Biochemist: The target is a hydrogenase maturation protease from Betaproteobacteria.

Target sequence: MSAPFVILACGNPSRGDDALGPQLLARLDAWLRAEGLAESFALIEDFQFQIEHALDLEARRAALFIDAGTGTPAPFTLQPVLPDDTPGHSTHAIPPAAVLAVYRRVVGGEPPPAHVLCVRGERFELGTGLSPAAAAHLEAAWPSLRAFCHALLQSTADGGKA

Starting minibinder: MKKKKRRRRRRRRYREWEKMKKKIMRRLKVYLRLSSLIIDDDGGDDDEKAFNEKEVYYVKERILSDIRELLEFLQ

Computed backbone of the complex, before any changes:
């Protein structure tokens, strides 16, 4: 018995704005439970996206990756992501596109449709809370995250009828 | 009260160890499949490669470090 949708958030809650992903996921968890929607969404949190997260995509209809960074326009972006295993130099974290590429190799077939919600962060110092800017960016992303979850639920209902 | 507090700390540490172990075992499973694909590549279409040898090597080093940490956690 597995949820049709998976939402993976990464970040270190002890490192300032790197808590954006974990905080959004915690808020989402509470909201999904209050709305009676928790069975439809598997929620996964880790410090970083890793190759083993490809296993969490198996048998899902769609996936959402939640991340924070300085490379995204404020307040946030929400964009589809496709598999891409272009070589990189980092060995301790891989981007969502690489997780999807790992899926092709180790699970097989095409991964589910996926998106990345990236929230703009400003500071990542150990022991700091969210910067005021990041808190505002999180508030701006929150309605879009809820709308995204509703859209997934509606696409399943429409697909079942078609 | 001291006994209860020590038992709660031990259970928490063991649960953390089990979570770490599960994470490492899942990563090892994926790593072995990725390594197998690289070894079996006979010069076919490069567009189907998941990771190059450099990236697989770095994942191996990460797994070895994780295993060392796991063994030291219970020390």
């Amino acid at each position: 018995m597995s949820a049709p949708f998976v939402i993976l958030a990464c970040g270190n809650p002890s490192r300032g704005d790197d808590a954006l992903g974990p905080q959004l996921l915690a808020r989402l968890d509470a909201w999904l439970r209050a709305e009676g929607l928790a069975e439809s969404f598997a929620l996964i949190e880790d410090f970083q996206f890793q190759i083993e997260h490809a296993l969490d995509l198996e048998a899902r209809r769609a996936a959402l990756f939640i991340d924070a960074g300085t490379g995204t326009p404020a307040p946030f972006t929400l964009q589809p992501v496709l598999p891409d295993d272009t070589p990189g130099h980092s060995t301790h974290a891989i981007p969502p596109a690489a997780v999807l590429a790992v899926y092709r190799r180790v699970v097989g077939g095409e991964p589910p449709p996926a998106h990345v919600l990236c929230v703009r962060g400003e500071r990542f110092e150990l022991g700091t809370g969210l910067s005021p800017a990041a808190a505002a960016h999180l508030e701006a992303a929150w309605p879009s995250l809820r709308a995204f979850c509703h859209a997934l639920l509606q696409s399943t209902a429409d697909g079942g009828k078609a | 009260m001291k006994k209860k507090k020590r038992r709660r700390r031990r259970r928490r540490r063991y649960r953390e160890w089990e979570k770490m172990k599960k994470k490492i075992m899942r990563r090892l499973k994926v790593y072995l499949r990725l390594s197998s694909l690289i070894i079996d590549d006979d010069g076919g279409d490069d567009d189907e490669k998941a990771f190059n040898e450099k990236e697989v090597y770095y994942v191996k080093e990460r797994i070895l470090s994780d295993i060392r940490e796991l063994l030291e956690f219970l020390q």

Structural biologist: All structures and binding effects here are computed predictions, not experimental measurements.

Biochemist: What happens with isoleucine in place of Glu55 and threonine in place of Tyr58, on the binder's second helix?

Structural biologist: The expected effect is neutral, so the starting design remains our reference. Glu55 grazes the target's loop from Thr86 to Gly88, while isoleucine only brushes the target's Ile51 and Ile94. Threonine keeps the tyrosine's contact with target Thr91. The binder's Phe51 and Asn52 gain contacts with target Arg105, without a net benefit.

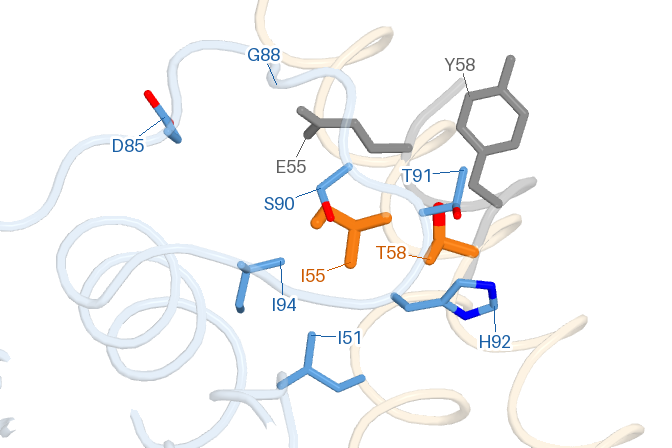
Isoleucine in place of Glu55 and threonine in place of Tyr58 near target Ile51, Thr91 and Ile94, with old side chains gray, new ones orange and target residues blue. Each close-up shows one of several predicted models, with close polar atoms joined by dashes; the text follows the consensus of the predictions, so the two can differ.

Biochemist: How about leucine in place of Lys23, glutamate in place of Asp47 and valine in place of Phe51?

Structural biologist: That variant is expected to hurt, and it has no reliable binding pose. In the reference, Lys23 on the first helix forms a salt bridge with target Asp46, Phe51 rests against target Val102, and Asp47 has no stable partner. Losing the charge or the large ring could each matter.

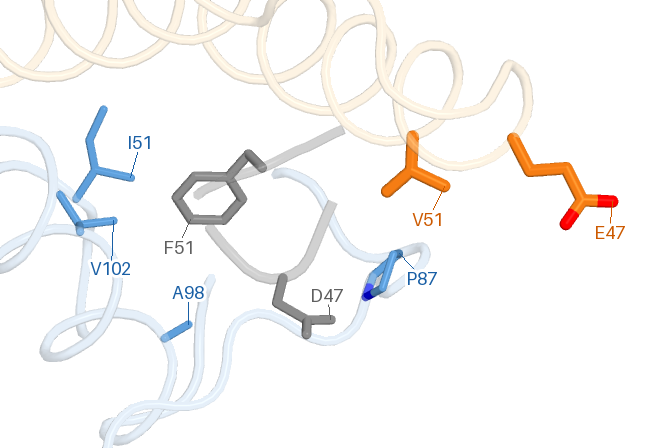
Valine in place of Phe51 and glutamate in place of Asp47, overlaid on the earlier pose near target Pro87, Ala98 and Val102.

Biochemist: And arginine in place of Leu34, with tyrosine in place of Leu37?

Structural biologist: Together they are expected to hurt. Both first-helix leucines lie against the target's Arg105, and Leu34 also meets its Val106. The variant cannot be placed with confidence, perhaps because these larger, more polar side chains suit that patch poorly.

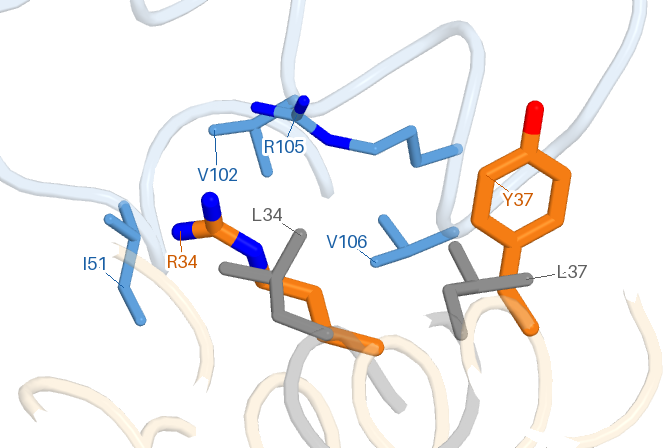
Arginine in place of Leu34 and tyrosine in place of Leu37 near target Arg105 and Val106.

Biochemist: What about lysine in place of Arg26, proline in place of Asn52 and histidine in place of Arg62?

Structural biologist: Binding is expected to suffer, and the pose becomes uncertain. Arg26 normally pairs with the target's Asp56, leans on its Leu55 and hydrogen-bonds to its Glu52 backbone. Asn52 touches target Pro87, and Arg62 bonds to the backbone of target His92. Lysine offers fewer hydrogen-bond donors and proline can disrupt a helix, but the causes are inseparable here.

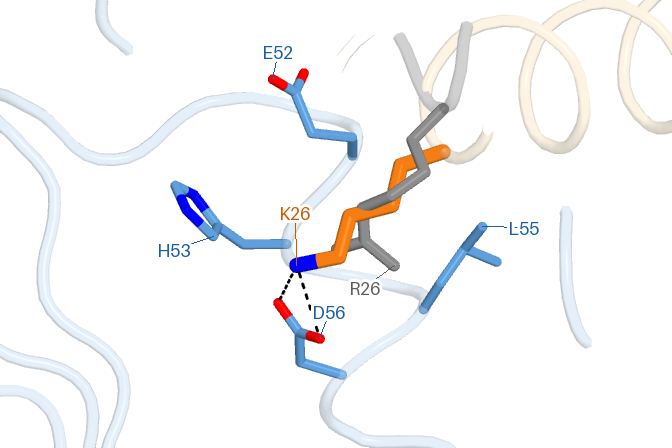
Lysine in place of Arg26 near target Glu52, Leu55 and Asp56.

Biochemist: Suppose we have glutamine in place of Leu34 and aspartate in place of Asn52?

Structural biologist: This pair is expected to hurt, with no dependable pose. Glutamine puts a polar group where leucine meets the target's Arg105 and Val106, which may cost hydrophobic packing. Aspartate adds a charge near target Pro87 and could share the blame.

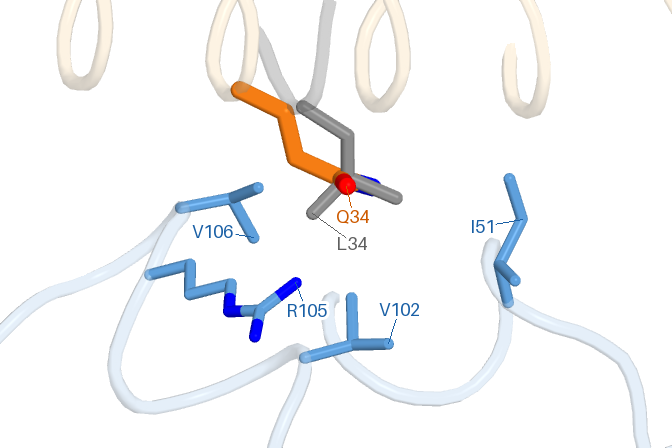
Glutamine in place of Leu34 near target Val102, Arg105 and Val106.

Biochemist: What comes of asparagine in place of Lys29, tyrosine in place of Asp47 and asparagine in place of Arg62?

Structural biologist: Little change is expected, and the reference stays. Position 29 skims target Leu55 either way, and position 47 still has no lasting contact. The shorter Asn62 loses the hydrogen bond to target His92, suggesting that this bond is dispensable.

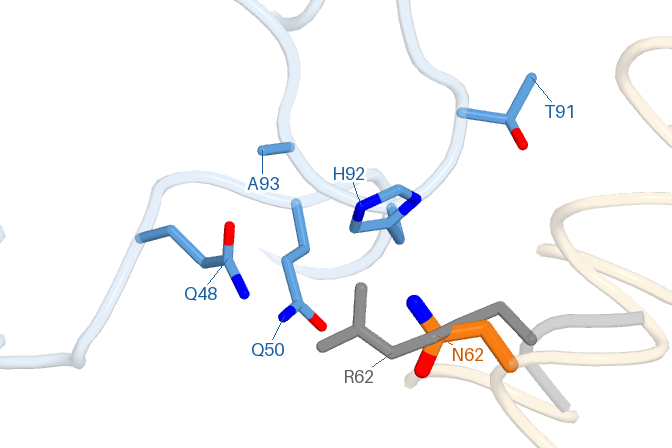
Asparagine in place of Arg62 near target Gln50, Thr91 and His92.

Biochemist: How does the binder fare with histidine in place of Arg27 and threonine in place of Lys54?

Structural biologist: These mutations are expected to hurt, leaving no convincing pose. Arg27 lies along the target's Gln50, Ile51 and Glu52, forming a salt bridge with the glutamate. Histidine is shorter and mostly uncharged. Since Lys54 has no steady contact in this reference, position 27 is the likelier cause.

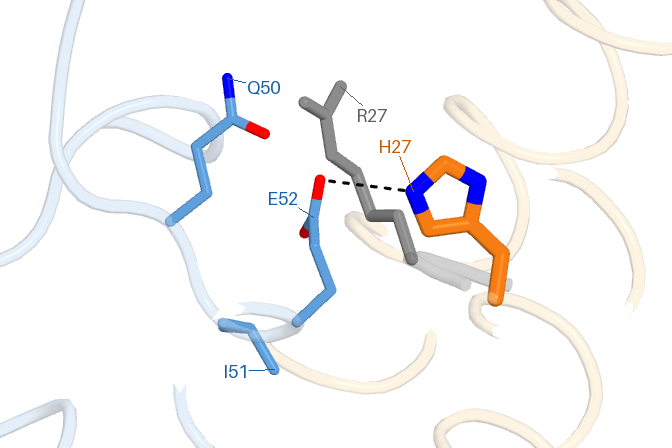
Histidine in place of Arg27 near target Gln50, Ile51 and Glu52.

Biochemist: What about just leucine in place of Lys23 and glutamate in place of Asp47?

Structural biologist: They are expected to hurt, and the pose is again unreliable, even with the binder's Phe51 intact. Leucine cannot form a salt bridge with target Asp46. That is a plausible cause, though Glu47 isn't ruled out.

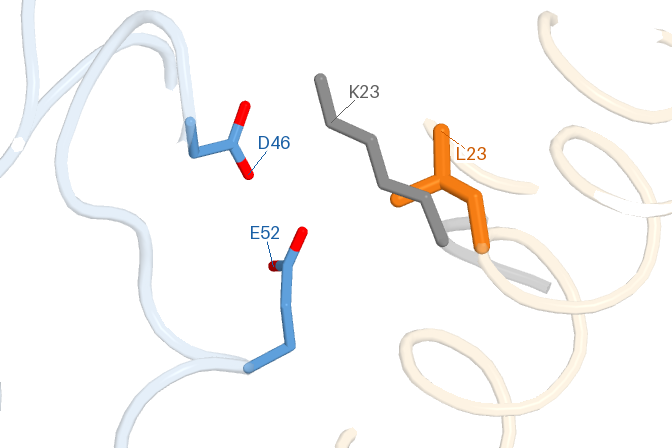
Leucine in place of Lys23 near target Asp46 and Glu52.

Biochemist: And arginine in place of Lys21, methionine in place of Glu55 and aspartate in place of Glu61?

Structural biologist: This variant is expected to help greatly and becomes the reference. Where glutamate only skirted a loop, Met55 packs against the target's Ile51 and Val102. A flexible, nonpolar chain suits those residues, and positions 21 and 61 stay off the interface, so methionine is the probable contributor, though it isn't tested alone.

The binder also shifts. Its Lys29 settles on target Leu55, and its Asp47 and Ala50 on target Pro87. Meanwhile, Arg27 leaves target Ile51, and Arg62 loses its bond to target His92.

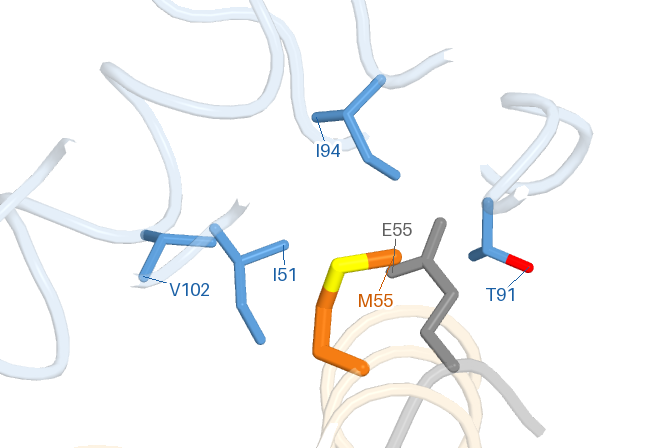
Methionine in place of Glu55 near target Ile51, Ile94 and Val102, with the old binder overlaid on the new pose.

Biochemist: From there, what about leucine in place of Met55 and phenylalanine in place of Tyr58?

Structural biologist: That is expected to hurt badly, and no trustworthy pose emerges. Branched leucine may not reach the target's Ile51 and Val102 as methionine does. Phenylalanine also removes the hydroxyl from a ring lying on target Thr91, so either mutation could be responsible.

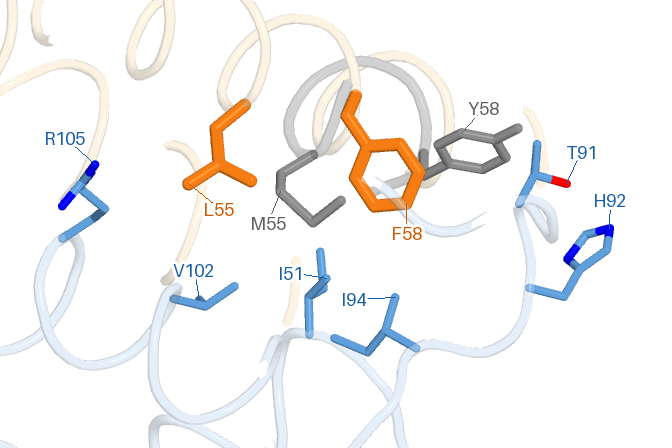
Leucine in place of Met55 and phenylalanine in place of Tyr58 near target Ile51, Thr91 and Val102.

Biochemist: What do leucine in place of Gly44 and glutamate in place of Lys60 do?

Structural biologist: They are expected to help, and both carry forward into the new reference. Position 44 is in a binder loop and position 60 on the second helix. Neither holds a contact with the target before or after, so the contacts don't explain the gain.

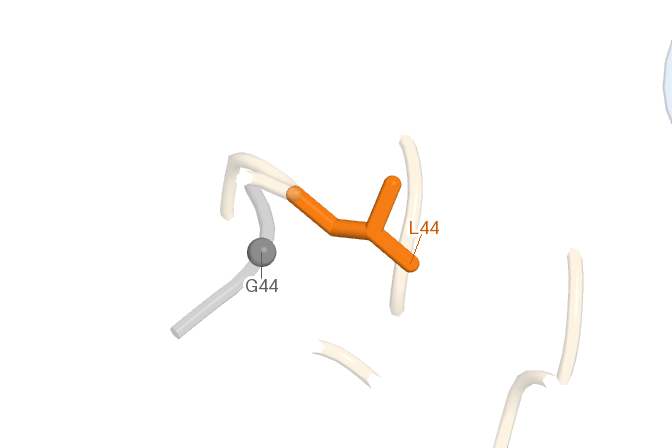
Leucine in place of Gly44, with no target residue close enough to draw.

Biochemist: How about phenylalanine in place of Val30 and isoleucine in place of Leu34?

Structural biologist: The pair is expected to hurt considerably. Val30 nestles among the target's Ile51, Glu52, Leu55 and Val106. Phenylalanine keeps those contacts and adds target Val102, but Ile34 loses target Arg105. The binder's Arg26 also gives up its backbone bond to target Glu52 and its packing on target Leu55. The bulky ring may be displacing its neighbors, despite new contacts elsewhere.

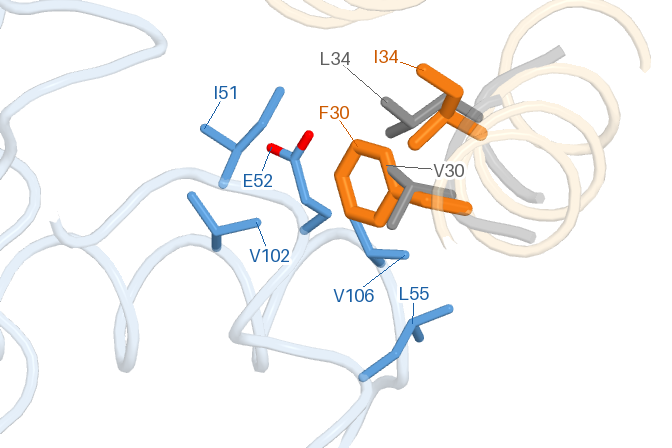
Phenylalanine in place of Val30 and isoleucine in place of Leu34 near target Ile51, Leu55 and Val106, with the old binder overlaid on the new pose.

Biochemist: And phenylalanine in place of Leu34, asparagine in place of Asp47 and glutamate in place of Phe51?

Structural biologist: These are expected to hurt severely, with no credible pose. In the current reference, Phe51 is surrounded by the target's Asp85, His89, Ala98, Ala101, Val102 and Arg105. Glutamate would put a charge into that partly nonpolar site. The mutations also disturb residues that meet the target's Val106 and Pro87, so the cause may be shared.

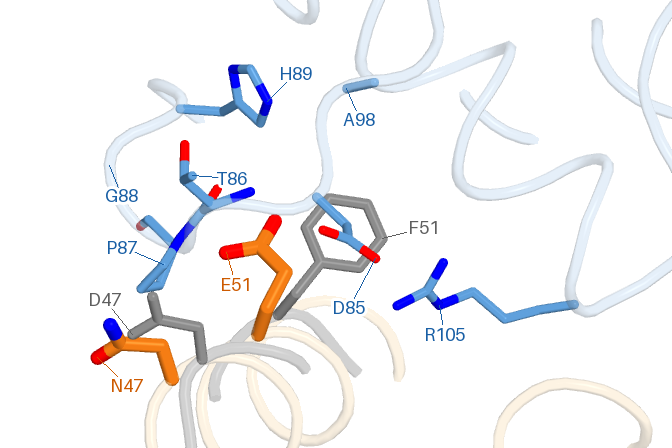
Glutamate in place of Phe51 and asparagine in place of Asp47, overlaid on the earlier pose near target Asp85, Pro87, Ala98 and Arg105.

Biochemist: What about leucine in place of Met1 and serine in place of Arg8?

Structural biologist: They are expected to make little difference and aren't kept. Both sit near the binder's amino terminus, with no steady target contact in either form.

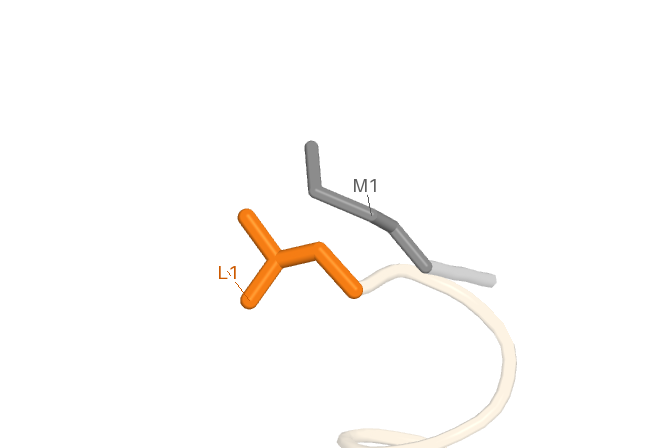
Leucine in place of Met1, with the old binder overlaid on the new pose and no target residue close enough to draw.

Biochemist: Suppose we have lysine in place of Arg27, asparagine in place of Ser36 and serine in place of Lys54?

Structural biologist: The expected result is about even, so the reference stands. Lys27 preserves the salt bridge to target Glu52, and position 36 stays off the interface. Lys54 in this reference touches target Thr91 and hydrogen-bonds to the backbone of the target's Pro87 and His89. Serine merely brushes target Gly88, so those bonds appear nonessential.

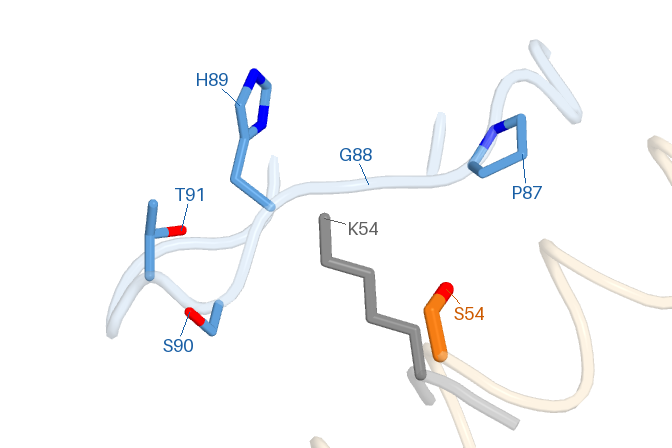
Serine in place of Lys54 near target Pro87, Gly88, His89 and Thr91.

Biochemist: What happens with methionine in place of Glu48 and tyrosine in place of Phe51?

Structural biologist: They are expected to hurt substantially. Methionine removes a negative charge close to target Asp85 and packs against that residue and target Pro87, which looks favorable. However, Tyr51 trades the phenylalanine's whole site for contact with target Pro87, and the binder's Val30 loses target Ile51. The added hydroxyl may not fit where the plain ring does.

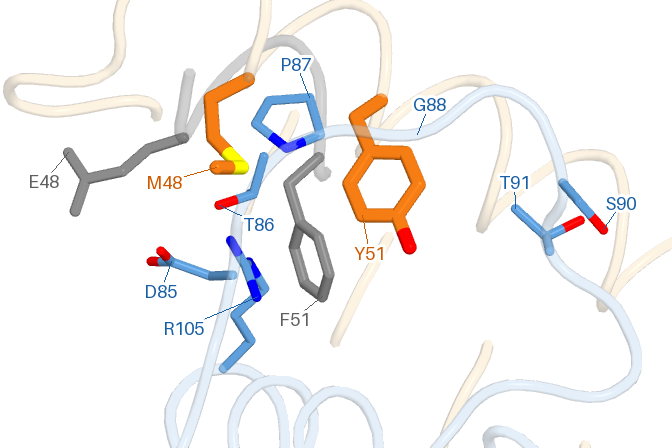
Tyrosine in place of Phe51 and methionine in place of Glu48 near target Asp85, Pro87 and Arg105.

Biochemist: And methionine in place of Arg27, with glutamate in place of Phe51?

Structural biologist: This variant is expected to hurt a great deal. Met27 touches the target's Ile51 and Glu52 but cannot form the salt bridge. Glu51 retains only target Arg105 from the ring's contacts. The binder shifts, forming some new contacts while its Leu34 loses target Arg105. Both the lost charge and the vacated site probably contribute.

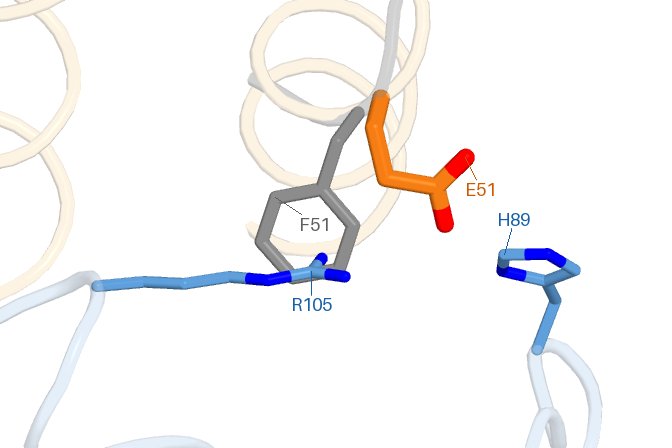
Glutamate in place of Phe51 near target His89 and Arg105, with the old binder overlaid on the new pose.

Biochemist: What about leucine in place of Met1, isoleucine in place of Leu64 and isoleucine in place of Leu71?

Structural biologist: Essentially no change is expected, and the reference holds. These are conservative swaps at the binder's amino terminus and along its second helix, and none engages the target.

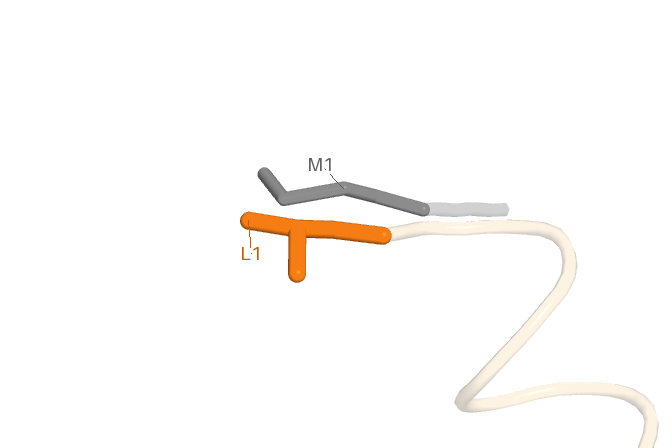
Leucine in place of Met1, with the old binder overlaid on the new pose and no target residue near enough to show.

Biochemist: Which design comes out best overall?

Structural biologist: The one carrying Arg21, Leu44, Met55, Glu60 and Asp61. It is predicted to bind far better than the start, with a confidently modelled interface.

Final sequence: MKKKKRRRRRRRRYREWEKMRKKIMRRLKVYLRLSSLIIDDDGLDDDEKAFNEKMVYYVEDRILSDIRELLEFLQ

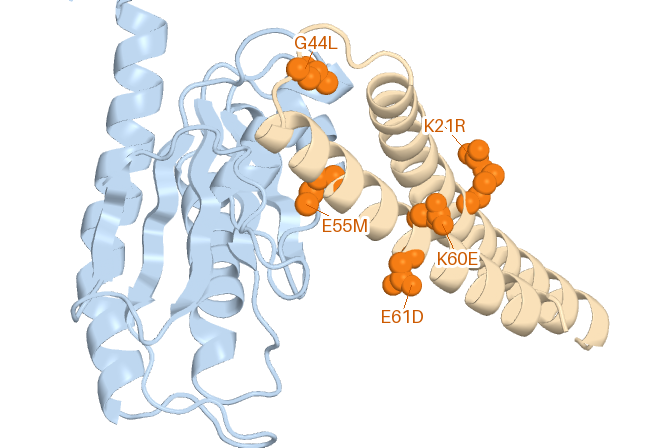
The whole final complex, with the target pale blue, the binder pale orange and side chains that differ from the start as orange spheres.

Biochemist: So what does this target want from a binder?

Structural biologist: The predictions favor a nonpolar center flanked by positive charges, though every variant combines mutations, so individual roles are inferred. On the second helix, they favor methionine at 55, reaching the target's Ile51, Ile94 and Val102, and phenylalanine at 51, between the target's loop and the helix bearing Val102 and Arg105. On the first helix, they favor a compact valine at 30 and leucines at 34 and 37, covering the target's Val106 and Arg105. They also favor arginine at 26 for target Asp56, and arginine or lysine at 27 for target Glu52.

The binder's Lys54 and Arg62 seem replaceable. The predictions argue against polar groups at 34 or 51, extra bulk at 30 and loss of the charge at 27. Nor is hydrophobicity alone enough, since variants with isoleucine or leucine at 55 show no predicted gain.